# Lecture Notes: An Antibody Fv on a Dodecin Domain

## The target and its site

The target was a dodecin domain-containing protein from bacteria. Dodecins are small flavin-binding proteins that assemble into hollow shells of twelve copies.

Target sequence: MPVERVTRVKGSSPISFQDALEEGLNRANKTLRGITQMDVLTQKARVQQGQIKEYVVEVDITFILEE

The binder was an antibody Fv, one heavy-chain and one light-chain variable domain. Residues are numbered sequentially along each chain.

Starting design: VH: QVQLQQPGAEVVKPGASVRLSCKASGYDFALVDMNWVKQRPGQGLEWIGNIYPKTGKTNHNEKFKSKATLTADTSSSTAYMQLSSLTSDDSAVYYCARSAVSSRLLVYWGQGTTLTVSS VL: DVQMTQSPASLSVSVGETVTITCRASENIKKNLAWYQQKQGKSPQLLVYAASQLVAGVPSRFSGSGSGTQYSLKINSLQSEDFGSYYCQHTYKYPLTFGSGTKLEIK

This is the structural model for those sequences.
Amino acid sequence: MPVERVTRVKGSSPISFQDALEEGLNRANKTLRGITQMDVLTQKARVQQGQIKEYVVEVDITFILEE
Amino acid sequence: QVQLQQPGAEVVKPGASVRLSCKASGYDFALVDMNWVKQRPGQGLEWIGNIYPKTGKTNHNEKFKSKATLTADTSSSTAYMQLSSLTSDDSAVYYCARSAVSSRLLVYWGQGTTLTVSS
Amino acid sequence: DVQMTQSPASLSVSVGETVTITCRASENIKKNLAWYQQKQGKSPQLLVYAASQLVAGVPSRFSGSGSGTQYSLKINSLQSEDFGSYYCQHTYKYPLTFGSGTKLEIK
């Protein structure tokens, strides 16, 4: 049975929470292999002067350790 | 943060070729399309084409298919566009623009390279 | 290929006026329409996607609308920072063609 590890990342986007999630996964793929799951912990919108400036998701990423 | 870095200017002679660069950082370069856009002085934007760096797959506006060759070097996170048989019509600002991860929207733009083709 | 017909080519307007820019596609693009703003000497920036969705940070005086082949960008109560050029682009299929642009100038 493969050993899995969890790490936390944030993704952000000026477009949407869905795009922020995709950006987070893209960033994680730069350093991790064998990603199997993302658990969305928070969705936050940064607000400035009454306007949304950024969509942010915080996720736990599960990945398989290679033998 | 996503950043696209382009040289500010290039000066070349008619008939020559040039290779324009776009160095990317802040994301997994291999897994997101990179686009190229032309803008002649005082003119509008023209989409040239894009490349998916992991596979090297390209899409071109047919107008530019013989003029522009798109490549990518994943080890240096750099996209390239080679322009051949240069004429004064090729004098323009050339932007690289990264797509959104899962759509064709041009979300992140370089500052552009001003290409001057001068005898 | 999908052709984008954008109008007007230019507008001379005063601060506080309302502006409407239009794009017509040569075929139904199913709301796959983006709007970009380019200020003089700067790179383009995405304003609107999916015909009507504002990118984060874009002021609410901007609004996009349309469906099928007809799309518009409206700027209510125009501000001095809104002058520049505006481009539509479809994202429906390759090639991803732009409209010809609209230059918005101070009257």
């Amino acid at each position: 049975m493969p050993v899995e590890r969890v790490t936390r990342v944030k993704g952000s986007s000026p477009i949407s929470f869905q795009d922020a999630l995709e950006e987070g996964l893209n960033r994680a793929n730069k350093t991790l292999r064998g990603i199997t799951q993302m658990d969305v912990l928070t969705q936050k919108a940064r607000v400035q002067q009454g306007q949304i400036k950024e969509y942010v998701v915080e996720v736990d990423i599960t990945f398989i350790l290679e033998e | 943060q996503v950043q696209l870095q382009q040289p500010g200017a290039e000066v070349v002679k008619p008939g020559a070729s040039v290779r324009l660069s776009c160095k990317a950082s802040g994301y997994d370069f291999a897994l997101v399309d990179m686009n190229w856009v032309k803008q002649r002085p005082g003119q509008g934007l023209e989409w040239i084409g894009n490349i998916y760096p992991k596979t090297g797959k390209t899409n071109h506006n047919e107008k530019f298919k013989s003029k522009a060759t798109l490549t990518a070097d994943t080890s240096s996170s750099t996209a390239y566009m080679q322009l051949s048989s240069l004429t004064s019509d090729d004098s323009a600002v050339y932007y690289c623009a990264r797509s959104a991860v899962s759509s064709r929207l041009l979300v992140y733009w370089g500052q552009g390279t001003t290409l001057t083709v001068s005898s | 290929d999908v052709q984008m017909t954008q109008s007007p080519a230019s507008l001379s307007v005063s601060v506080g006026e309302t502006v409407t820019i239009t794009c017509r596609a040569s075929e139904n693009i199913k709301k796959n329409l983006a709007w970009y703003q380019q200020k003089q000497g700067k790179s383009p920036q995405l304003l609107v996607y999916a015909a009507s969705q504002l990118v984060a940070g874009v002021p609410s005086r901007f609004s996009g609308s349309g469906s099928g082949t007809q799309y518009s960008l409206k700027i209510n109560s125009l501000q001095s920072e809104d002058f520049g050029s505006y481009y539509c682009q479809h994202t429906y299929k390759y090639p991803l063609t732009f409209g010809s642009g609209t230059k918005l100038e101070i009257k």

The site combined a helix face (Asp19, Glu22, Glu23, Asn26, Arg27, Asn29, Lys30), a loop (Pro14, Ile15, Ser16) and strand residues (Ser12 and Gln51 to Tyr55). The helix offered charged and polar groups; the loop offered a small greasy patch.

In the starting model, the heavy chain covered the helix. Its Arg98 formed a salt bridge with target Glu23, while its Val107 reached target Pro14 and Ile15. The light chain held the loop and strand through Tyr49, Val55, Ala56 and Gly57. Structures and effects alike were computed by a prediction model, and none has been confirmed by experiment.

Each mutant was built on the working design, meaning the best one so far, and compared with it.

## 1. Heavy-chain p.Tyr108Asn

This edit in CDR-H3 was predicted to be very harmful, so the working design stayed as it was. Tyr108 had made only slight contact with target Pro14 and Glu23. With Asn108, the model gave no placement reliable enough to read contacts from. Asparagine is smaller and lacks the aromatic ring, and losing that bulk may have unsettled the loop, though so light a contact cannot itself explain so large a loss.

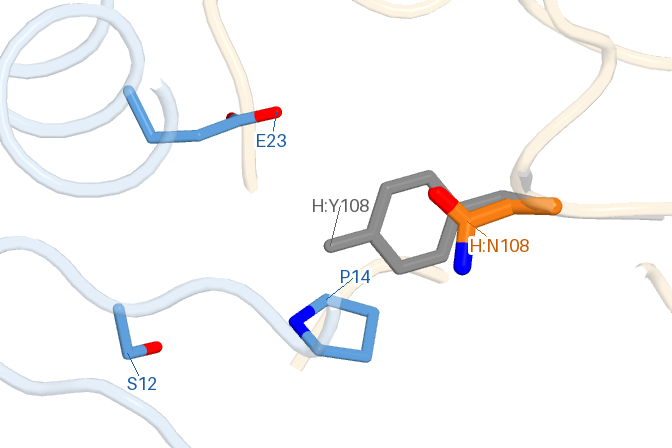
Heavy-chain p.Tyr108Asn, with the old side chain gray, the new one orange and target Ser12, Pro14 and Glu23 blue; the mutant is laid onto the earlier design's pose. The close-ups each come from a single predicted structure, whose polar contacts are dashed; the text goes by what most predictions agree on, which may be fewer bonds.

## 2. Heavy-chain p.Asp28Ile

The mutant scored below the working design, which was kept. Asp28, in CDR-H1, had used its backbone to hydrogen-bond target Asn26 and had packed against Asn26 and Lys30. The position of Ile28 was too uncertain to list its contacts. A likely reason for the loss is polarity: isoleucine is greasy, and the helix surface here is polar and charged.

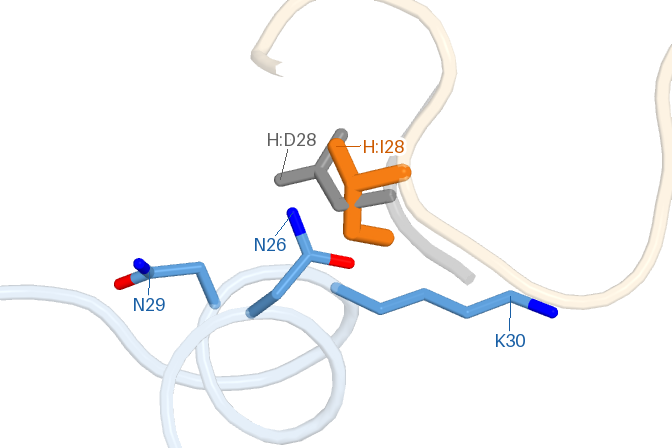
Heavy-chain p.Asp28Ile, shown with target Asn26, Asn29 and Lys30.

## 3. Light-chain p.Val55Trp

Computed binding went down sharply, and the edit was dropped. Val55, in CDR-L2, had rested against target Pro14. The model could not place Trp55 with confidence, so its contacts remain unknown. Size offers a plausible explanation: tryptophan is far bulkier than valine and may not have fitted the space beside the loop.

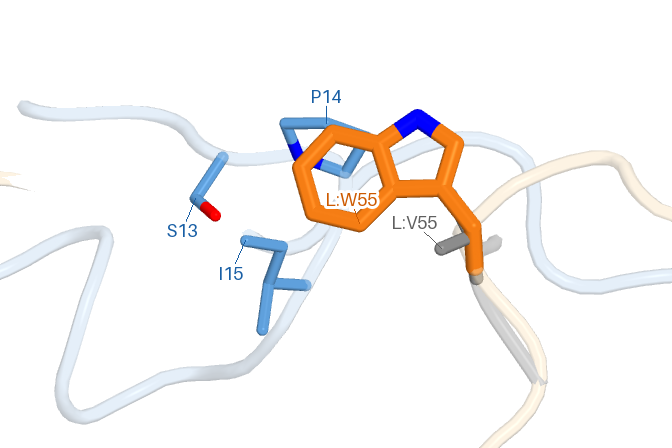
Light-chain p.Val55Trp, shown with target Ser13, Pro14 and Ile15; the mutant is laid onto the earlier design's pose.

## 4. Heavy-chain p.Gly26Pro

Here the mutant came out ahead in the prediction and became the working design. Gly26, at the start of CDR-H1, had lightly brushed target Arg27 and Lys30. Pro26 formed backbone hydrogen bonds to both and packed against Arg27. Proline is more rigid than glycine and has a side chain to pack with, which may account for the closer contact.

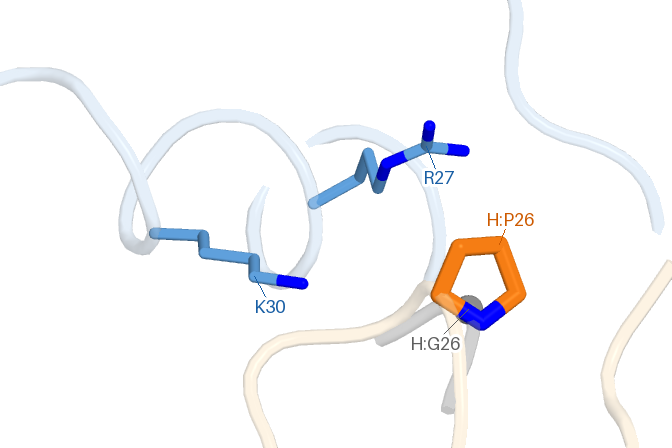
Heavy-chain p.Gly26Pro, shown with target Arg27 and Lys30.

## 5. Heavy-chain p.Asp28Gln

A further predicted gain followed, and this edit was carried forward alongside Pro26. Gln28 kept what Asp28 had: the backbone hydrogen bond to target Asn26, and packing on Asn26 and Lys30. Pro26 lost its hydrogen bond to Lys30 in this model. The listed contacts therefore do not explain the gain. One possibility is that glutamine, longer than aspartate and uncharged, suited this polar surface better while avoiding the greasiness of isoleucine.

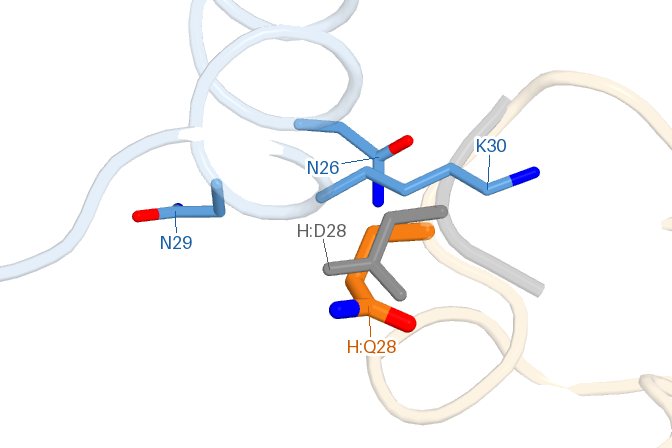
Heavy-chain p.Asp28Gln, shown with target Asn26, Asn29 and Lys30.

## 6. Heavy-chain p.Ser102Lys

The Lys102 mutant scored above the working design and replaced it. Ser102, in CDR-H3, had made only slight contact with target Glu22, whereas Lys102 packed against it. Lysine is long and positively charged, glutamate negative, so reach and charge attraction together probably helped.

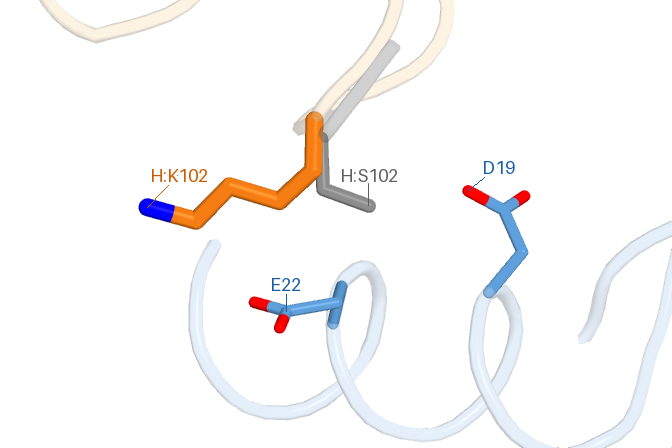
Heavy-chain p.Ser102Lys, shown with target Asp19 and Glu22.

## 7. Light-chain p.Lys30Asn

This edit was predicted to be harmless, with no real change in either direction, and the working design was retained. Neither Lys30 nor Asn30, in CDR-L1, held a lasting contact with the target. A residue that far from the interface would be expected to have little influence.

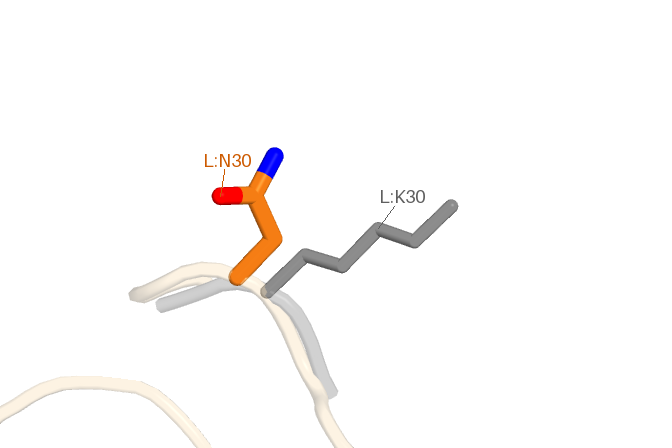
Light-chain p.Lys30Asn, with no target residue close enough to be drawn.

## 8. Heavy-chain p.Arg98Lys

The mutant came out behind in the prediction, so Arg98 was kept. Both Arg98 and Lys98, in CDR-H3, formed a salt bridge with target Glu23. Around the edit, heavy-chain Val101 gained packing on Asn26, but heavy-chain Leu31 lost its packing on Asn29. Positive charge alone was evidently not enough; arginine's larger charged group may have suited the spot better.

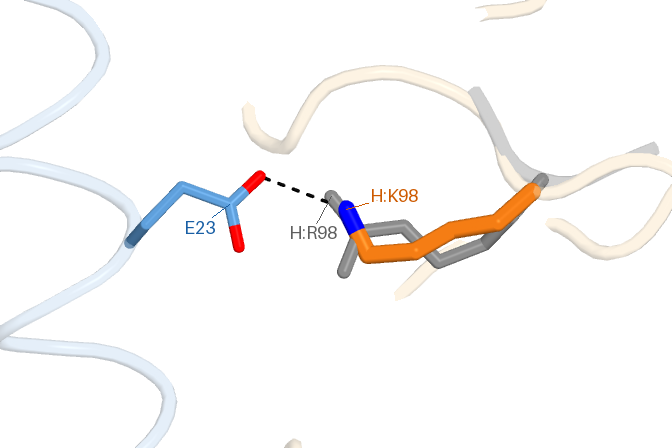
Heavy-chain p.Arg98Lys, shown with target Glu23.

## 9. Light-chain p.Gln53Lys

Computed binding barely moved, and the working design stood. Although position 53 lies in CDR-L2, neither Gln53 nor Lys53 made a steady contact with the target. The added positive charge had no evident partner there, which fits the flat result.

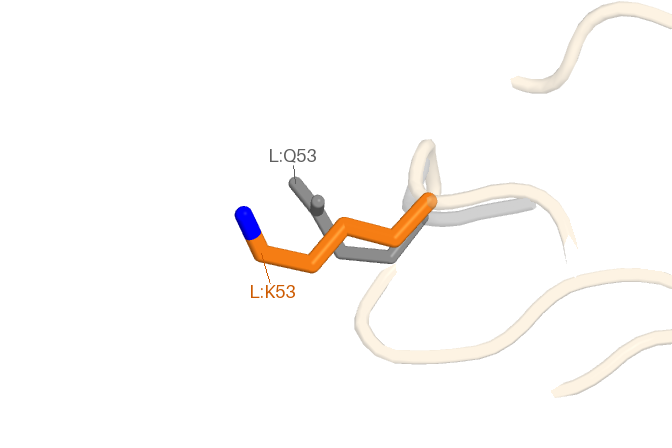
Light-chain p.Gln53Lys, with no target residue close enough to be drawn.

## 10. Heavy-chain p.Tyr108Asn, on the newer background

The edit from the first trial was tested again, now beside Pro26, Gln28 and Lys102. It again brought a large predicted loss and was rejected. Tyr108 had lightly touched target Ser12, Pro14 and Glu23; Asn108 held no steady contact. Heavy-chain Val107 also lost its packing on Pro14, while Val101 gained packing on Asn26. The repeat strengthens the inference that the tyrosine's aromatic bulk supported this part of CDR-H3.

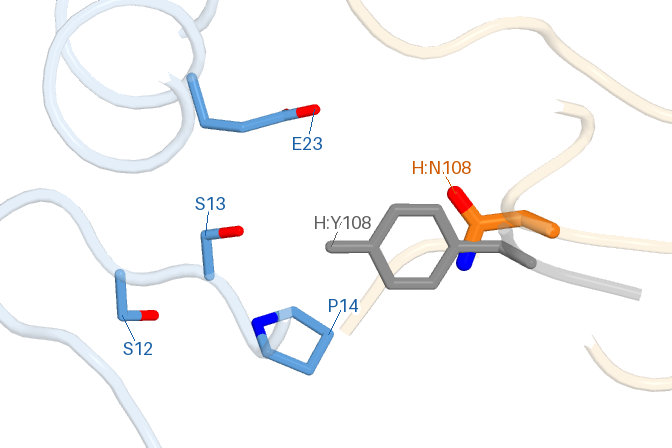
Heavy-chain p.Tyr108Asn on the newer background, shown with target Ser12, Ser13, Pro14 and Glu23.

## 11. Light-chain p.Tyr49Thr

This mutant scored level with the working design, which did not change. Tyr49, a framework residue beside CDR-L2, had hydrogen-bonded through its side chain to the backbone of target Ile15 and packed against that residue. The smaller Thr49 only grazed Ile15. Contact was lost at little predicted cost, which suggests that Tyr49 contributed less than its contacts implied.

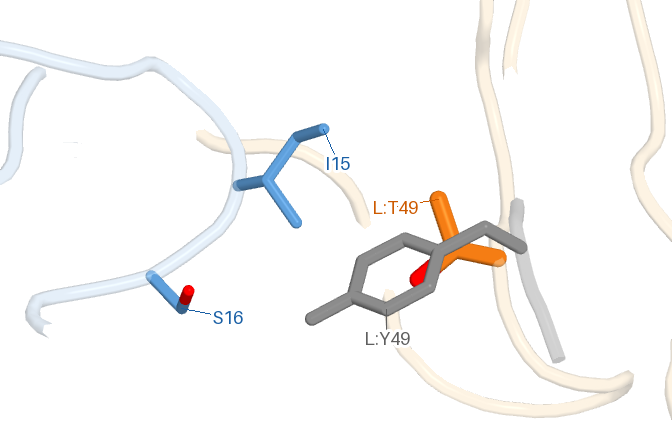
Light-chain p.Tyr49Thr, shown with target Ile15 and Ser16.

## 12. Light-chain p.Tyr49Asp

Aspartate at the same position was also predicted to be harmless, and Tyr49 stayed. Asp49 made only slight contact with target Ile15. Nearby, heavy-chain Leu105 gained packing on Ile15 as heavy-chain Val107 lost its packing on Pro14. These shifts may have offset one another.

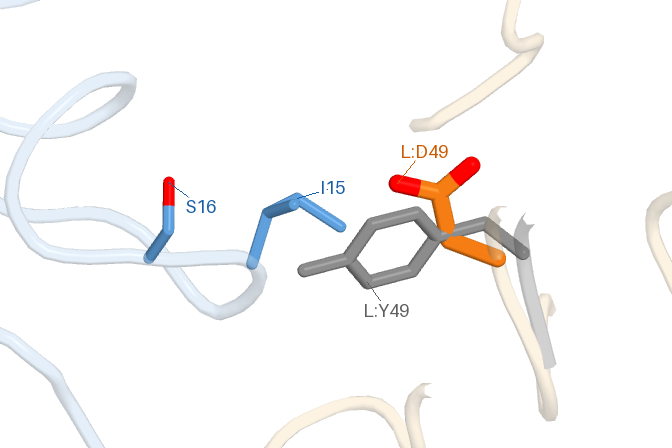
Light-chain p.Tyr49Asp, shown with target Ile15 and Ser16.

## 13. Light-chain p.Tyr49Gln

Glutamine made no clear difference either, so the working design was kept. Gln49 preserved the side-chain hydrogen bond to the backbone of target Ile15 but not the packing, and light-chain Val55 now packed on Ile15 instead. Polar glutamine could keep the bond without the ring, yet threonine and aspartate had fared equally well without it.

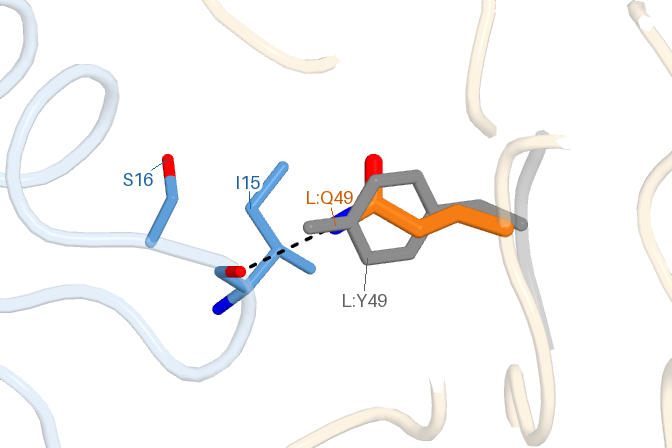
Light-chain p.Tyr49Gln, shown with target Ile15 and Ser16.

## 14. Heavy-chain p.Val107Leu

No meaningful change was predicted, and Val107 remained. In CDR-H3, Val107 had packed on target Pro14 and Ile15; Leu107 kept only Pro14. Light-chain Val55 picked up packing on Ile15. Both side chains are greasy and similar in size, which probably explains why the swap was tolerated.

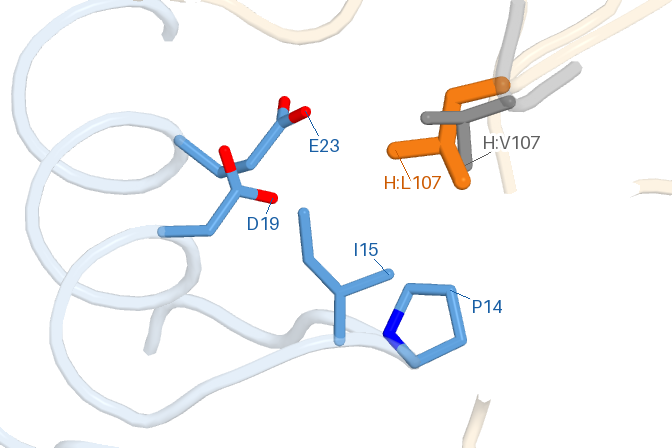
Heavy-chain p.Val107Leu, shown with target Pro14, Ile15, Asp19 and Glu23.

## 15. Heavy-chain p.Tyr27Ser

The mutant scored far below the working design and was discarded. Tyr27, in CDR-H1, had made slight contact with target Asn26 and Lys30. Ser27 touched both just as lightly, along with Arg27, and heavy-chain Val101 gained packing on Asn26. The contacts do not explain the loss. Tyrosine's aromatic bulk may instead have helped to hold CDR-H1 in shape.

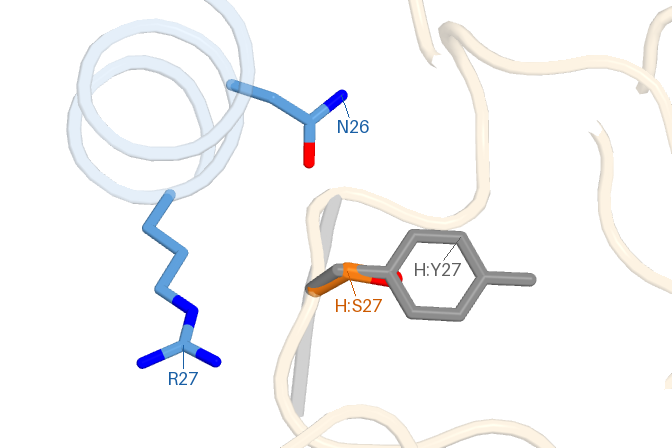
Heavy-chain p.Tyr27Ser, shown with target Asn26 and Arg27.

## The final design

The best design carried heavy-chain p.Gly26Pro/p.Asp28Gln/p.Ser102Lys and scored far above the start. Confidence in its modelled interface was moderate.

Final design: VH: QVQLQQPGAEVVKPGASVRLSCKASPYQFALVDMNWVKQRPGQGLEWIGNIYPKTGKTNHNEKFKSKATLTADTSSSTAYMQLSSLTSDDSAVYYCARSAVKSRLLVYWGQGTTLTVSS VL: DVQMTQSPASLSVSVGETVTITCRASENIKKNLAWYQQKQGKSPQLLVYAASQLVAGVPSRFSGSGSGTQYSLKINSLQSEDFGSYYCQHTYKYPLTFGSGTKLEIK

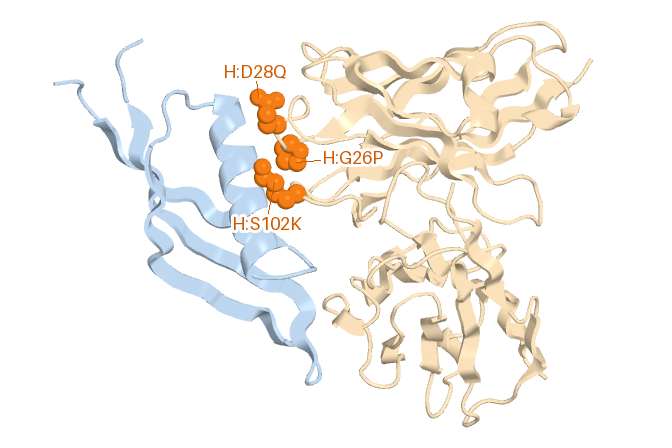
The whole final complex, with the target pale blue, the binder pale orange and the side chains that differ from the start shown as orange spheres.

## What this target wants from a binder

Against the target's helix, the predictions favored polar or positively charged side chains. At heavy-chain position 28, glutamine was preferred to aspartate, and isoleucine fell behind aspartate, although those comparisons used different backgrounds. Proline was favored over glycine at position 26. Near the target's glutamates, lysine beat serine at position 102, while arginine beat lysine at position 98, so the best positive residue depended on the position.

Beside the Pro14 and Ile15 loop, modest greasy side chains were favored. Valine and leucine were interchangeable at heavy-chain position 107, but tryptophan at light-chain position 55 was best avoided. Light-chain Ala56 and Gly57 also met the loop and neighboring strand, through backbone hydrogen bonds, but neither was varied.

Heavy-chain Tyr27 and Tyr108 deserve protection: each touched the target only lightly, yet replacing either with a small polar residue brought a large predicted loss. Light-chain Tyr49 was the reverse, with visible contacts but tolerance of threonine, aspartate and glutamine. Light-chain positions 30 and 53 lay out of steady contact, and the single edit tried at each changed little. The broader lesson is that a contact list suggests where to look, but does not by itself show which residues matter.